# Fitting an antibody to a Streptomyces response regulator

A tryptophan near the end of the target's sequence offers the largest side chain in a mostly helical site, which also holds leucines, acidic residues and a loop tyrosine. The target is a Streptomyces response regulator transcription factor, possibly one domain of it, and the binder is an antibody Fv.

Target sequence: MRRTGELTPAERDVLCLLGAGLSNAEIADQLYLSAGTVKAHISRILTRTGCATRVQAAVLAHEAGLLTNRWALP

Starting design: VH: EVQLVESGGGLVRPGRSLRLSCTVSGFGLEALHMSWVRQAPGKGLEWISFILMKAFGGTKEYAASVKGRFTISRDDSKNIAYLQMNSLKTEDTAVYYCTRLLIRMGGGILYPFINVWGQGTTVTVSS VL: DIQMTQSPSSLSASVGDRVTITCRTSQDISNYLAWYQQKPGKAPKLLIFDADSLHTGVPSRFSGSGSGTVFTLTISSLQPEDFAAYYCQQGYGDPITFGQGTRLEIK

Structure prediction before any mutation:
């Protein structure tokens, strides 16, 4: 079972957007990060979750319910 | 970079309808949360509506002043967002801006603000 | 709705002056505040988000501060291109609301 609970808030945000299908450039733009920083976060996410590929991480994001957060903020 | 261009504004009589379009370039619309803001002549800014990415449920919200009359929508395959405005009133006279919302998501905290604005399209509702 | 009150509503200043615009909110909004600049006949543009973070490409003479219910936008040395309307915006509460605006004019 993959462990998403040990991700930092920044890593979780990157994983969420990766699961939403955003490119590294789109993730970087949304989070006010560099493309290099996004790439580094993705590499760390793969290691910490035991995913070998970006596609596997995207599937994990969906299975973990990271994209089911109903937008309830005002 | 994200660019937004509005169209569809014009002069209409009260009670009629208009549909505004927002053409999105730079990133695909599927990667954006979108909003509309209006500004009556000589007045301040008023938020009207937003629509989230489909990956986030495509949730729509409306300001009380337009709820039930306006409908926001998106066609991601065409990179166009829309604002359908029905039952227009003279009070709806404004410049309408298509906007890109950023929503801060750190640990489930959501905070919207606007980092890209279109140039605006003018809607005049008068008899 | 969270009410946003800007002061002053308008002011006149000279190039080189230090200017401060205040935004007061009807409830605590933490640091969830943005500032926008709008020149006549143009769309607004983002200056500051998160109360004090400068948006990309915004000159360093602009700064923001505050949290809770009182926020300020400061321009340390006015330039001719800074004469515009300024708006604060909260995103903490539903619905999104803007201040009424501050018009900064040349003296």
């Amino acid at each position: 079972m993959r462990r998403t609970g040990e991700l930092t808030p920044a890593e979780r945000d990157v994983l969420c957007l990766l699961g939403a299908g955003l490119s590294n450039a789109e993730i970087a733009d949304q989070l006010y990060l560099s493309a290099g920083t996004v790439k580094a976060h993705i590499s760390r996410i793969l290691t910490r979750t035991g995913c070998a590929t970006r596609v596997q991480a995207a599937v994990l994001a969906h299975e973990a319910g990271l994209l089911t957060n109903r937008w309830a903020l005002p | 970079e994200v660019q937004l261009v509005e169209s569809g504004g014009g002069l209409v009589r009260p009670g009629r309808s208009l549909r505004l379009s927002c053409t999105v370039s730079g990133f695909g619309l599927e990667a954006l949360h979108m909003s509309w803001v209006r500004q009556a002549p000589g007045k301040g800014l008023e938020w009207i509506s937003f629509i989230l990415m489909k990956a986030f449920g495509g949730t729509k919200e409306y300001a009380a002043s337009v709820k039930g009359r306006f409908t926001i929508s998106r066609d991601d395959s065409k990179n166009i967002a829309y604002l359908q405005m029905n039952s227009l009133k003279t009070e709806d006279t404004a410049v309408y801006y298509c906007t890109r919302l950023l929503i801060r998501m750190g640990g489930g905290i959501l905070y919207p603000f606007i980092n890209v604005w279109g140039q605006g399209t003018t809607v005049t509702v008068s008899s | 709705d969270i009410q946003m009150t800007q002061s002053p509503s308008s002011l006149s200043a000279s190039v080189g002056d230090r200017v401060t615009i205040t935004c007061r909110t009807s409830q605590d909004i933490s640091n969830y505040l943005a500032w926008y600049q709008q020149k006549p006949g143009k769309a607004p543009k983002l200056l500051i988000f998160d109360a004090d973070s400068l948006h990309t490409g915004v000159p360093s003479r602009f700064s923001g501060s505050g949290s809770g219910t009182v926020f300020t936008l400061t321009i340390s040395s006015l330039q001719p291109e800074d004469f515009a309307a300024y708006y604060c915006q909260q995103g903490y509460g539903d619905p999104i609301t803007f201040g009424q605006g501050t018009r900064l004019e040349i003296k």

All structures here are computed, and the effect of each sequence change is deduced from those predictions rather than measured. Binder residues carry H: for heavy or L: for light, numbered sequentially along each chain; target residues have no prefix. Each candidate is made from, and compared with, the incumbent, the best design so far.

## Serine in place of H:Gly28, tyrosine in place of H:Arg100, valine in place of L:Phe49

H:Gly28 grazes Glu26, H:Arg100 forms a salt bridge with Asp29, and L:Phe49 rests against Tyr32. The candidate is predicted to be deleterious. It has no reliable pose, but losing a charge pair and an aromatic contact is a plausible cause.

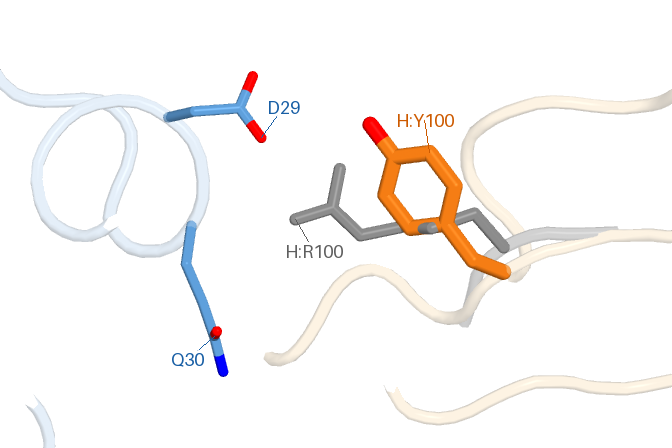
Tyrosine (orange) in place of H:Arg100 (gray), overlaid on the earlier pose beside target residues Asp29 and Gln30 (blue). Here and below, any dashes link polar atoms that lie close in one sampled model; the description keeps to bonds found in a majority of the models.

## Asparagine in place of H:Ala31, tryptophan in place of H:Leu52, leucine in place of H:Phe56

H:Ala31 touches Leu22 and Glu26, H:Leu52 meets Trp71, and H:Phe56 covers Cys16, Leu17 and Ala20. These replacements are expected to reduce affinity. Placement is uncertain; the resized side chains may fit this largely nonpolar surface poorly.

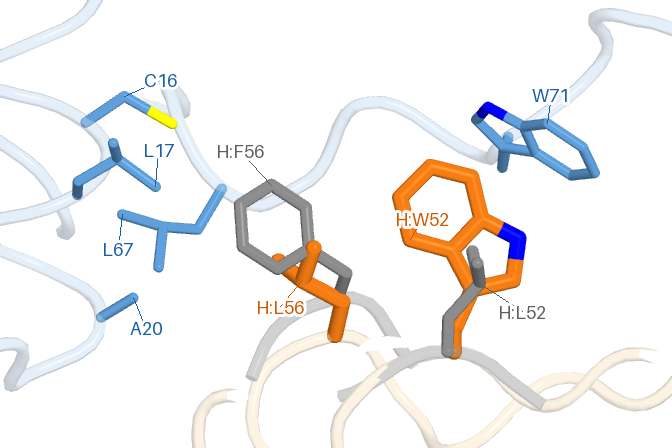
H:Leu56 and H:Trp52 overlaid on the earlier pose, with Cys16, Leu17 and Trp71.

## Arginine in place of H:Phe27, aspartate in place of H:Gly28, alanine in place of L:Gly93

H:Phe27 lies against Glu26 and Asp29, H:Gly28 brushes Glu26, and L:Gly93 has no lasting contact. The prediction is deleterious, with no dependable pose. Aspartate near an acidic patch might offset any attraction from arginine.

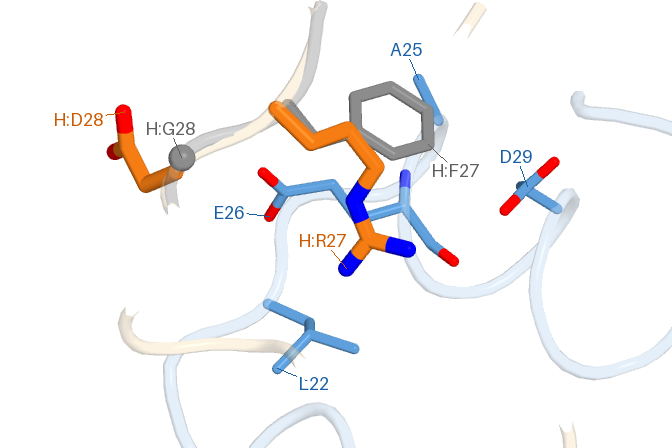
H:Arg27 and H:Asp28 overlaid on the earlier pose, with Glu26 and Asp29.

## Tryptophan in place of H:Phe27, arginine in place of H:Gly28, serine in place of H:Met53, asparagine in place of H:Gly106

The first two residues adjoin Glu26, H:Met53 touches Leu22, and the H:Gly106 backbone hydrogen-bonds to Asp13. This set is expected to reduce affinity, so the starting design remains the incumbent. New contacts are unresolved, though replacing glycines may strain the loops.

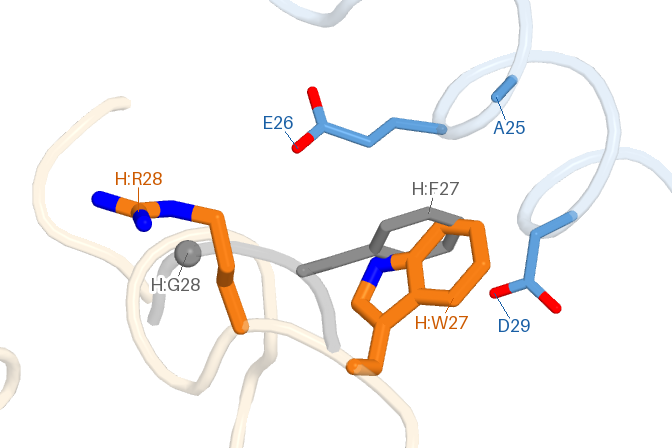
The replacements H:Trp27 and H:Arg28, with Ala25, Glu26 and Asp29.

## Phenylalanine in place of H:His33, tyrosine in place of H:Thr59, valine in place of L:Asp94

H:His33 grazes Gln30, H:Thr59 has no steady partner, and L:Asp94 touches Pro74. The candidate is predicted to be beneficial and becomes the incumbent.

H:Phe33 now sits against Gln30, H:Tyr59 reaches Trp71, and L:Val94 meets Leu73. Gln30 gains hydrogen bonds from H:Arg100 and the H:Leu101 backbone, while Tyr32 gains one from the L:Thr56 backbone but loses other contacts. The larger rings probably fill space that histidine and threonine leave open.

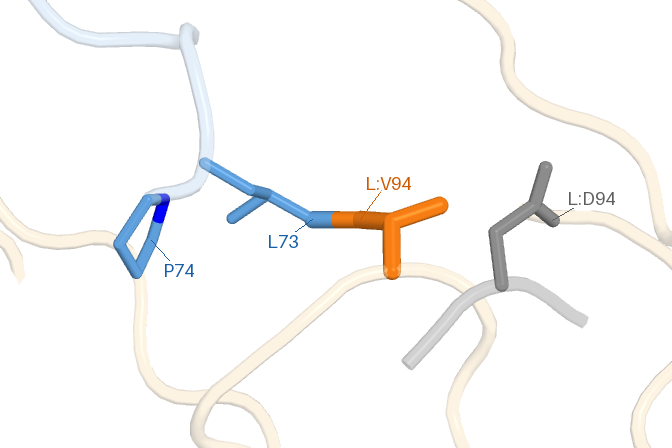
Valine in place of L:Asp94, with Leu73 and Pro74.

## Valine in place of H:Ile103, lysine in place of H:Asn115, tyrosine in place of L:His55

H:Ile103 skims Gln30 and Leu31, H:Asn115 lacks a steady contact, and L:His55 only brushes Tyr32. The replacements are expected to enhance affinity and are carried forward.

H:Lys115 forms a salt bridge with Asp29 and hydrogen-bonds to its backbone, while L:Tyr55 settles against Tyr32. H:Val103 stays peripheral, and H:Arg104 gains a bond to the Leu31 backbone. Lysine's reach and charge, together with the fuller aromatic contact, likely explain the gain.

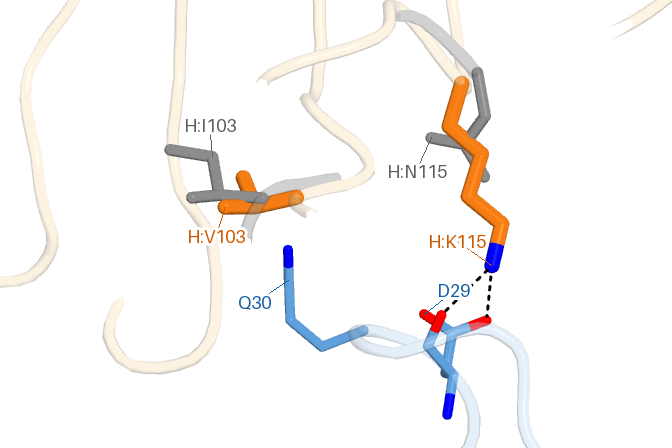
The replacements H:Val103 and H:Lys115, with Asp29 and Gln30.

## Arginine in place of H:Phe27, glutamine in place of H:Leu102, valine in place of both H:Pro112 and H:Lys115

H:Phe27 and H:Lys115 engage Asp29, H:Leu102 touches Tyr32, and H:Pro112 has no regular partner. The combination is predicted to be strongly deleterious. No trustworthy pose emerges, but valine cannot reproduce either of lysine's polar interactions.

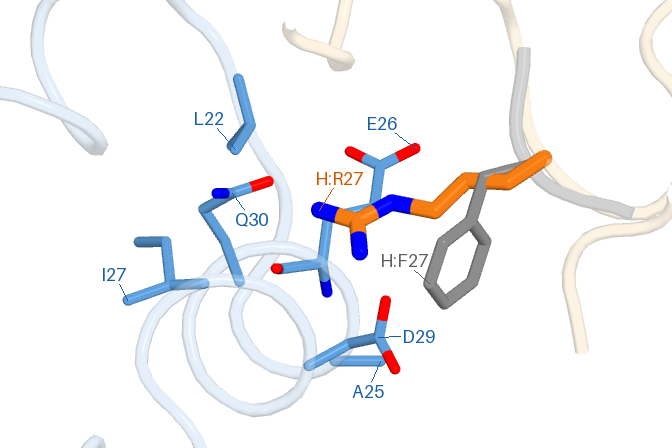
H:Arg27 overlaid on the earlier pose, with Glu26, Asp29 and Gln30.

## Proline in place of L:Phe49, phenylalanine in place of L:Tyr55, glutamate in place of L:Thr56

Both rings lie against Tyr32, which L:Thr56 hydrogen-bonds through backbone and side chain. The candidate is expected to reduce affinity. L:Pro49 and L:Phe55 keep their contact, but L:Glu56 scarcely reaches Tyr32, suggesting that the lost hydrogen bonds matter.

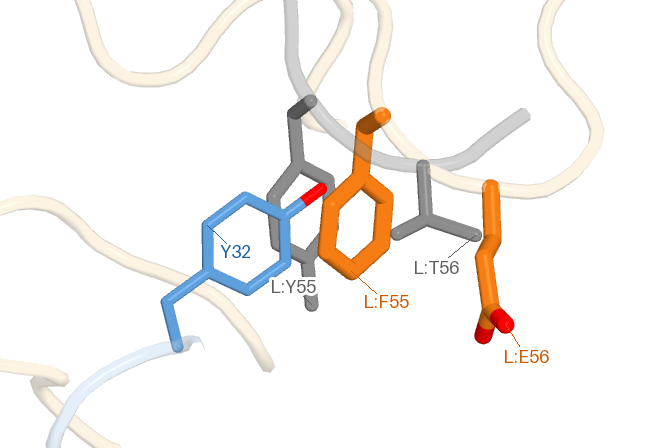
The replacements L:Glu56 and L:Phe55, with Tyr32.

## Valine in place of H:Ala55, tyrosine in place of H:Gly108, histidine in place of H:Lys115

H:Ala55 touches Ala20, H:Gly108 grazes Asn69 and Arg70, and H:Lys115 holds Asp29. The predicted effect is strongly deleterious. H:Val55 retains Ala20 and H:Tyr108 makes only glancing contacts. Histidine, shorter and mostly uncharged, loses both bonds to Asp29, probably the main cost.

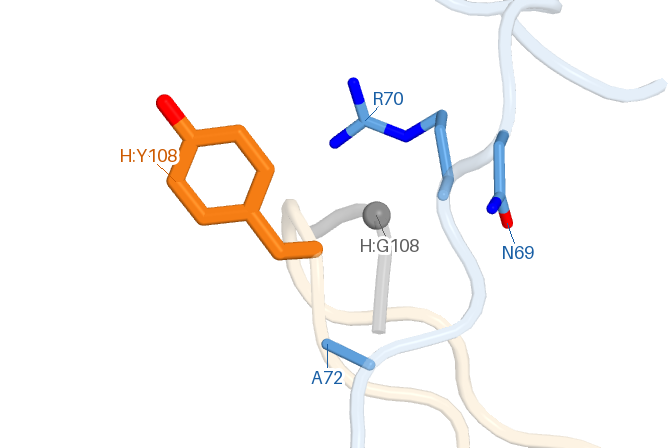
Tyrosine in place of H:Gly108, with Asn69, Arg70 and Ala72.

## Proline in place of H:Phe33, leucine in place of H:Phe56, histidine in place of H:Arg100

H:Phe33 meets Gln30, H:Phe56 covers Cys16 and Leu17, and H:Arg100 bonds to Asp29 and Gln30. This set is expected to reduce affinity sharply, and the incumbent stands. The pose is uncertain; removing two aromatic rings and a charge plausibly undermines both nonpolar and polar contacts.

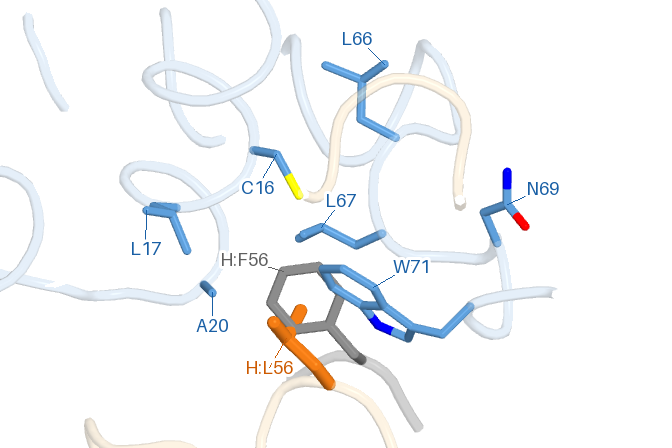
Leucine in place of H:Phe56, with Cys16, Leu17, Ala20 and Trp71.

## Lysine in place of H:Phe27, asparagine in place of H:Gly57, isoleucine in place of H:Leu102, proline in place of H:Ile109

H:Phe27 touches Glu26 and Asp29, H:Gly57 has no steady contact, H:Leu102 meets Tyr32, and H:Ile109 skims Arg70 and Trp71. Predicted to be beneficial, this candidate becomes the incumbent.

H:Lys27 adds a salt bridge to Asp29, H:Ile102 lies against Gln30, and H:Phe33 gains Leu17; H:Asn57 and H:Pro109 touch only lightly. Better charge pairing may contribute, even though H:Glu1 now approaches the like-charged Asp29. Earlier candidates with H:Arg27 carry other replacements, so they cannot show whether lysine itself is preferable.

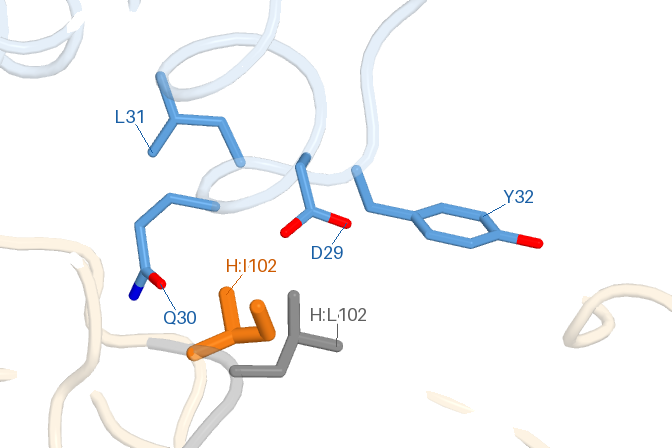
Isoleucine in place of H:Leu102, with Gln30 and Tyr32.

## Isoleucine in place of H:Val103, alanine in place of H:Met105, aspartate in place of H:Lys115

H:Val103 grazes Gln30 and Leu31, H:Met105 touches Cys16 and makes backbone bonds to Asp13 and Arg70, and H:Lys115 pairs with Asp29. The replacements are expected to reduce affinity greatly.

H:Ile103 reaches Trp71, but H:Ala105 makes only faint contacts, H:Asp115 disengages, and H:Lys27 loses its salt bridge. Reversing the charge beside Asp29 likely disturbs the surrounding network.

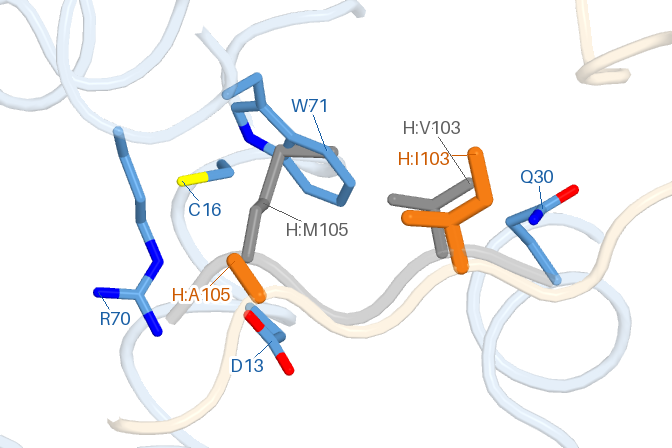
The replacements H:Ala105 and H:Ile103, with Asp13, Cys16 and Trp71.

## Phenylalanine in place of H:Lys27, threonine in place of H:Tyr59, histidine in place of L:Tyr55, leucine in place of L:Val94

H:Lys27 pairs with Asp29, H:Tyr59 covers Asn69, Trp71 and Ala72, L:Tyr55 meets Tyr32, and L:Val94 now lacks a steady partner. The candidate is predicted to be deleterious. L:His55 hydrogen-bonds to Tyr32 and L:Leu94 touches Leu73, apparently too little to repay the lost salt bridge and H:Tyr59 contacts.

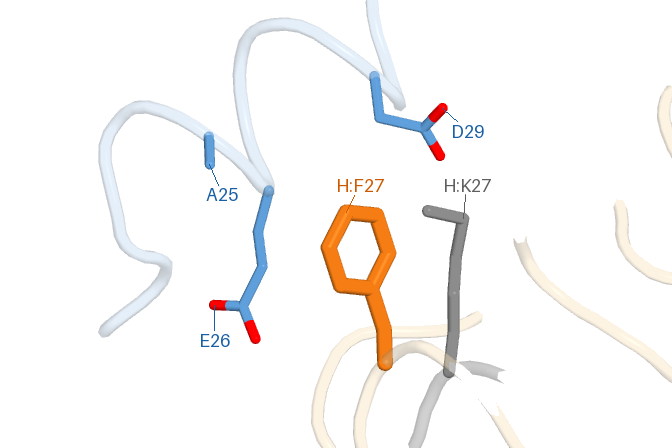
Phenylalanine in place of H:Lys27, with Ala25, Glu26 and Asp29.

## Serine in place of H:Glu30, glutamine in place of H:Pro112, tyrosine in place of H:Phe113

None of these residues steadily touches the target. The set is expected to enhance affinity and is kept. The new residues make no steady contacts either; H:Ala31 regains Glu26, while H:Phe56 loses Cys16 and Leu17. Contacts do not explain the gain, though removing negative charge may suit this acidic site.

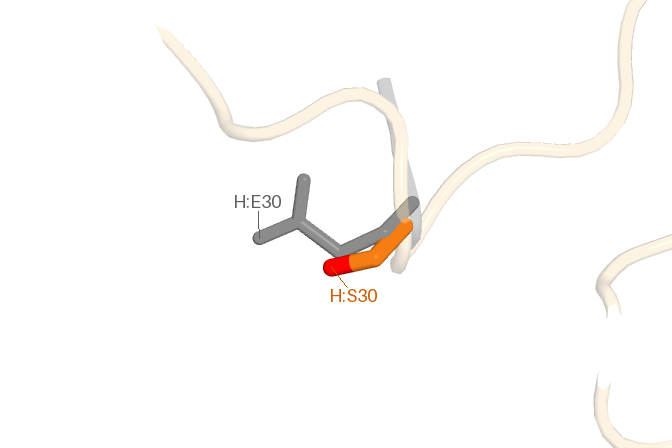
Serine in place of H:Glu30, with no target residue close enough to draw.

## Glycine in place of H:Asn57, serine in place of H:Gly107, tyrosine in place of L:Ser30

H:Asn57 brushes Leu67, H:Gly107 brushes Pro9, and L:Ser30 has no lasting contact. The predicted effect is neutral, leaving the incumbent unchanged. H:Phe56 recovers Cys16 and Leu17, but the replaced positions stay marginal, which may explain their tolerance.

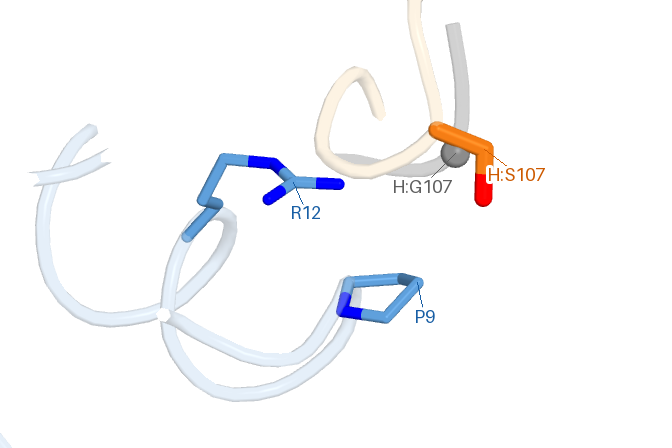
Serine in place of H:Gly107, with Pro9 and Arg12.

## Glutamine in place of H:Phe33, tyrosine in place of H:Phe56, alanine in place of H:Val103, arginine in place of H:Gly107

H:Phe33 touches Leu17 and Gln30, and H:Phe56 touches Ala20, Leu67 and Trp71; the others graze Gln30 and Pro9, respectively. These replacements are expected to reduce affinity. Although H:Arg107 meets Pro9, H:Gln33 loses Leu17, H:Tyr56 loses Ala20, and H:Arg100 releases Gln30. Added polarity probably suits this nonpolar patch poorly.

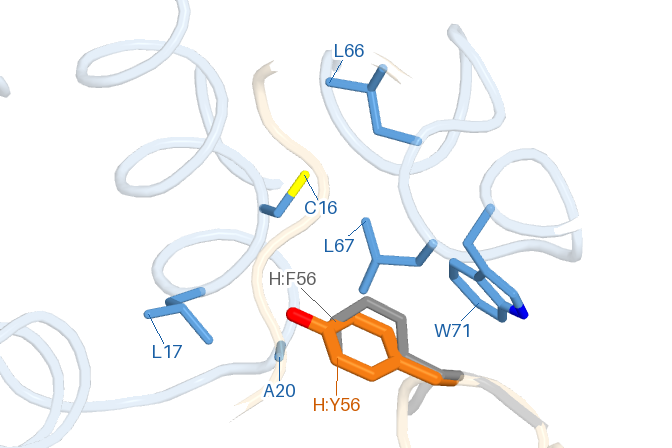
Tyrosine in place of H:Phe56, with Ala20, Leu67 and Trp71.

## Asparagine in place of H:Ile102, valine in place of both H:Leu110 and L:Leu54

H:Ile102 rests on Gln30, H:Leu110 rests on Trp71, and L:Leu54 skims Tyr32. The prediction is deleterious. H:Asn102 trades packing for a hydrogen bond to the Gln30 backbone, the shorter H:Val110 misses Trp71, and L:Val54 changes little. Lost packing seemingly outweighs the new bond.

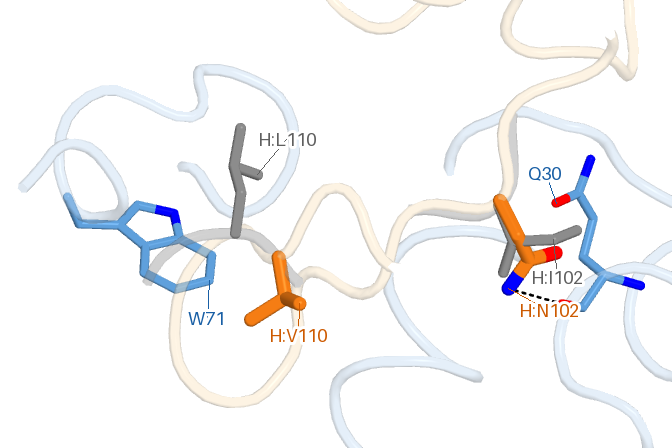
The replacements H:Asn102 and H:Val110, with Gln30 and Trp71.

## Valine in place of H:Met53, asparagine in place of H:Val103, tyrosine in place of H:Lys115, methionine in place of L:Thr56

H:Met53 touches Leu22, H:Val103 grazes Gln30, H:Lys115 bonds to Asp29, and L:Thr56 bonds to Tyr32. The candidate is predicted to be strongly deleterious. It cannot be placed reliably, perhaps because two polar anchors change at once.

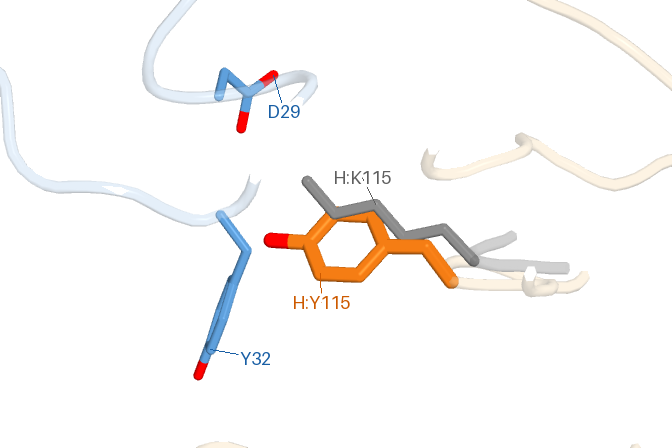
Tyrosine in place of H:Lys115, with Asp29 and Tyr32.

## What the target wants from a binder

The best design is the incumbent formed by adding H:Ser30, H:Gln112 and H:Tyr113 to the three earlier accepted sets. Together, its replacements are expected to enhance affinity greatly over the start, and its modelled interface is confident.

Final design: VH: EVQLVESGGGLVRPGRSLRLSCTVSGKGLSALFMSWVRQAPGKGLEWISFILMKAFNGYKEYAASVKGRFTISRDDSKNIAYLQMNSLKTEDTAVYYCTRLIVRMGGGPLYQYIKVWGQGTTVTVSS VL: DIQMTQSPSSLSASVGDRVTITCRTSQDISNYLAWYQQKPGKAPKLLIFDADSLYTGVPSRFSGSGSGTVFTLTISSLQPEDFAAYYCQQGYGVPITFGQGTRLEIK

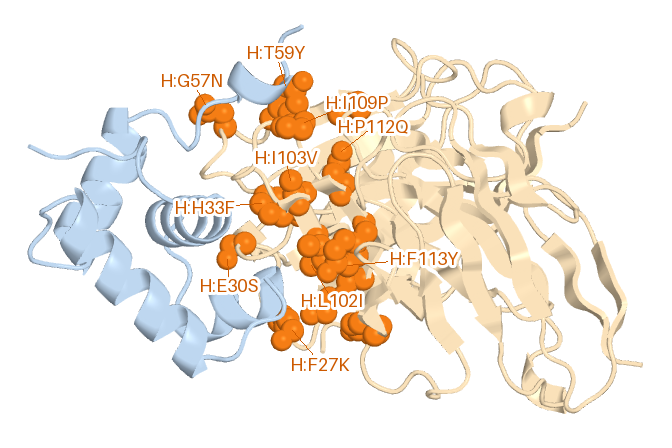
The final complex, with the target pale blue, the binder pale orange and side chains that differ from the start as orange spheres.

Because replacements always come in groups, each position's share is an inference. Most clearly, the predictions favor long, positive side chains around Asp29: H:Lys27, H:Arg100 and especially H:Lys115. Every candidate that replaces this last lysine is predicted to be strongly deleterious.

They also favor aromatic and aliphatic cover: H:Phe33 on Leu17 and Gln30, H:Ile102 on Gln30, H:Met53 on Leu22, and H:Leu52, H:Phe56, H:Tyr59 and H:Leu110 around Trp71. Tyr32 takes the rings of L:Phe49 and L:Tyr55 plus hydrogen bonds from L:Thr56, while the H:Met105 and H:Gly106 backbones bond to Asp13.

The predictions argue against removing or reversing positive charge near Asp29, shortening the side chains around Trp71, making H:Phe33 and H:Phe56 more polar, and giving up the L:Thr56 hydrogen bonds to Tyr32.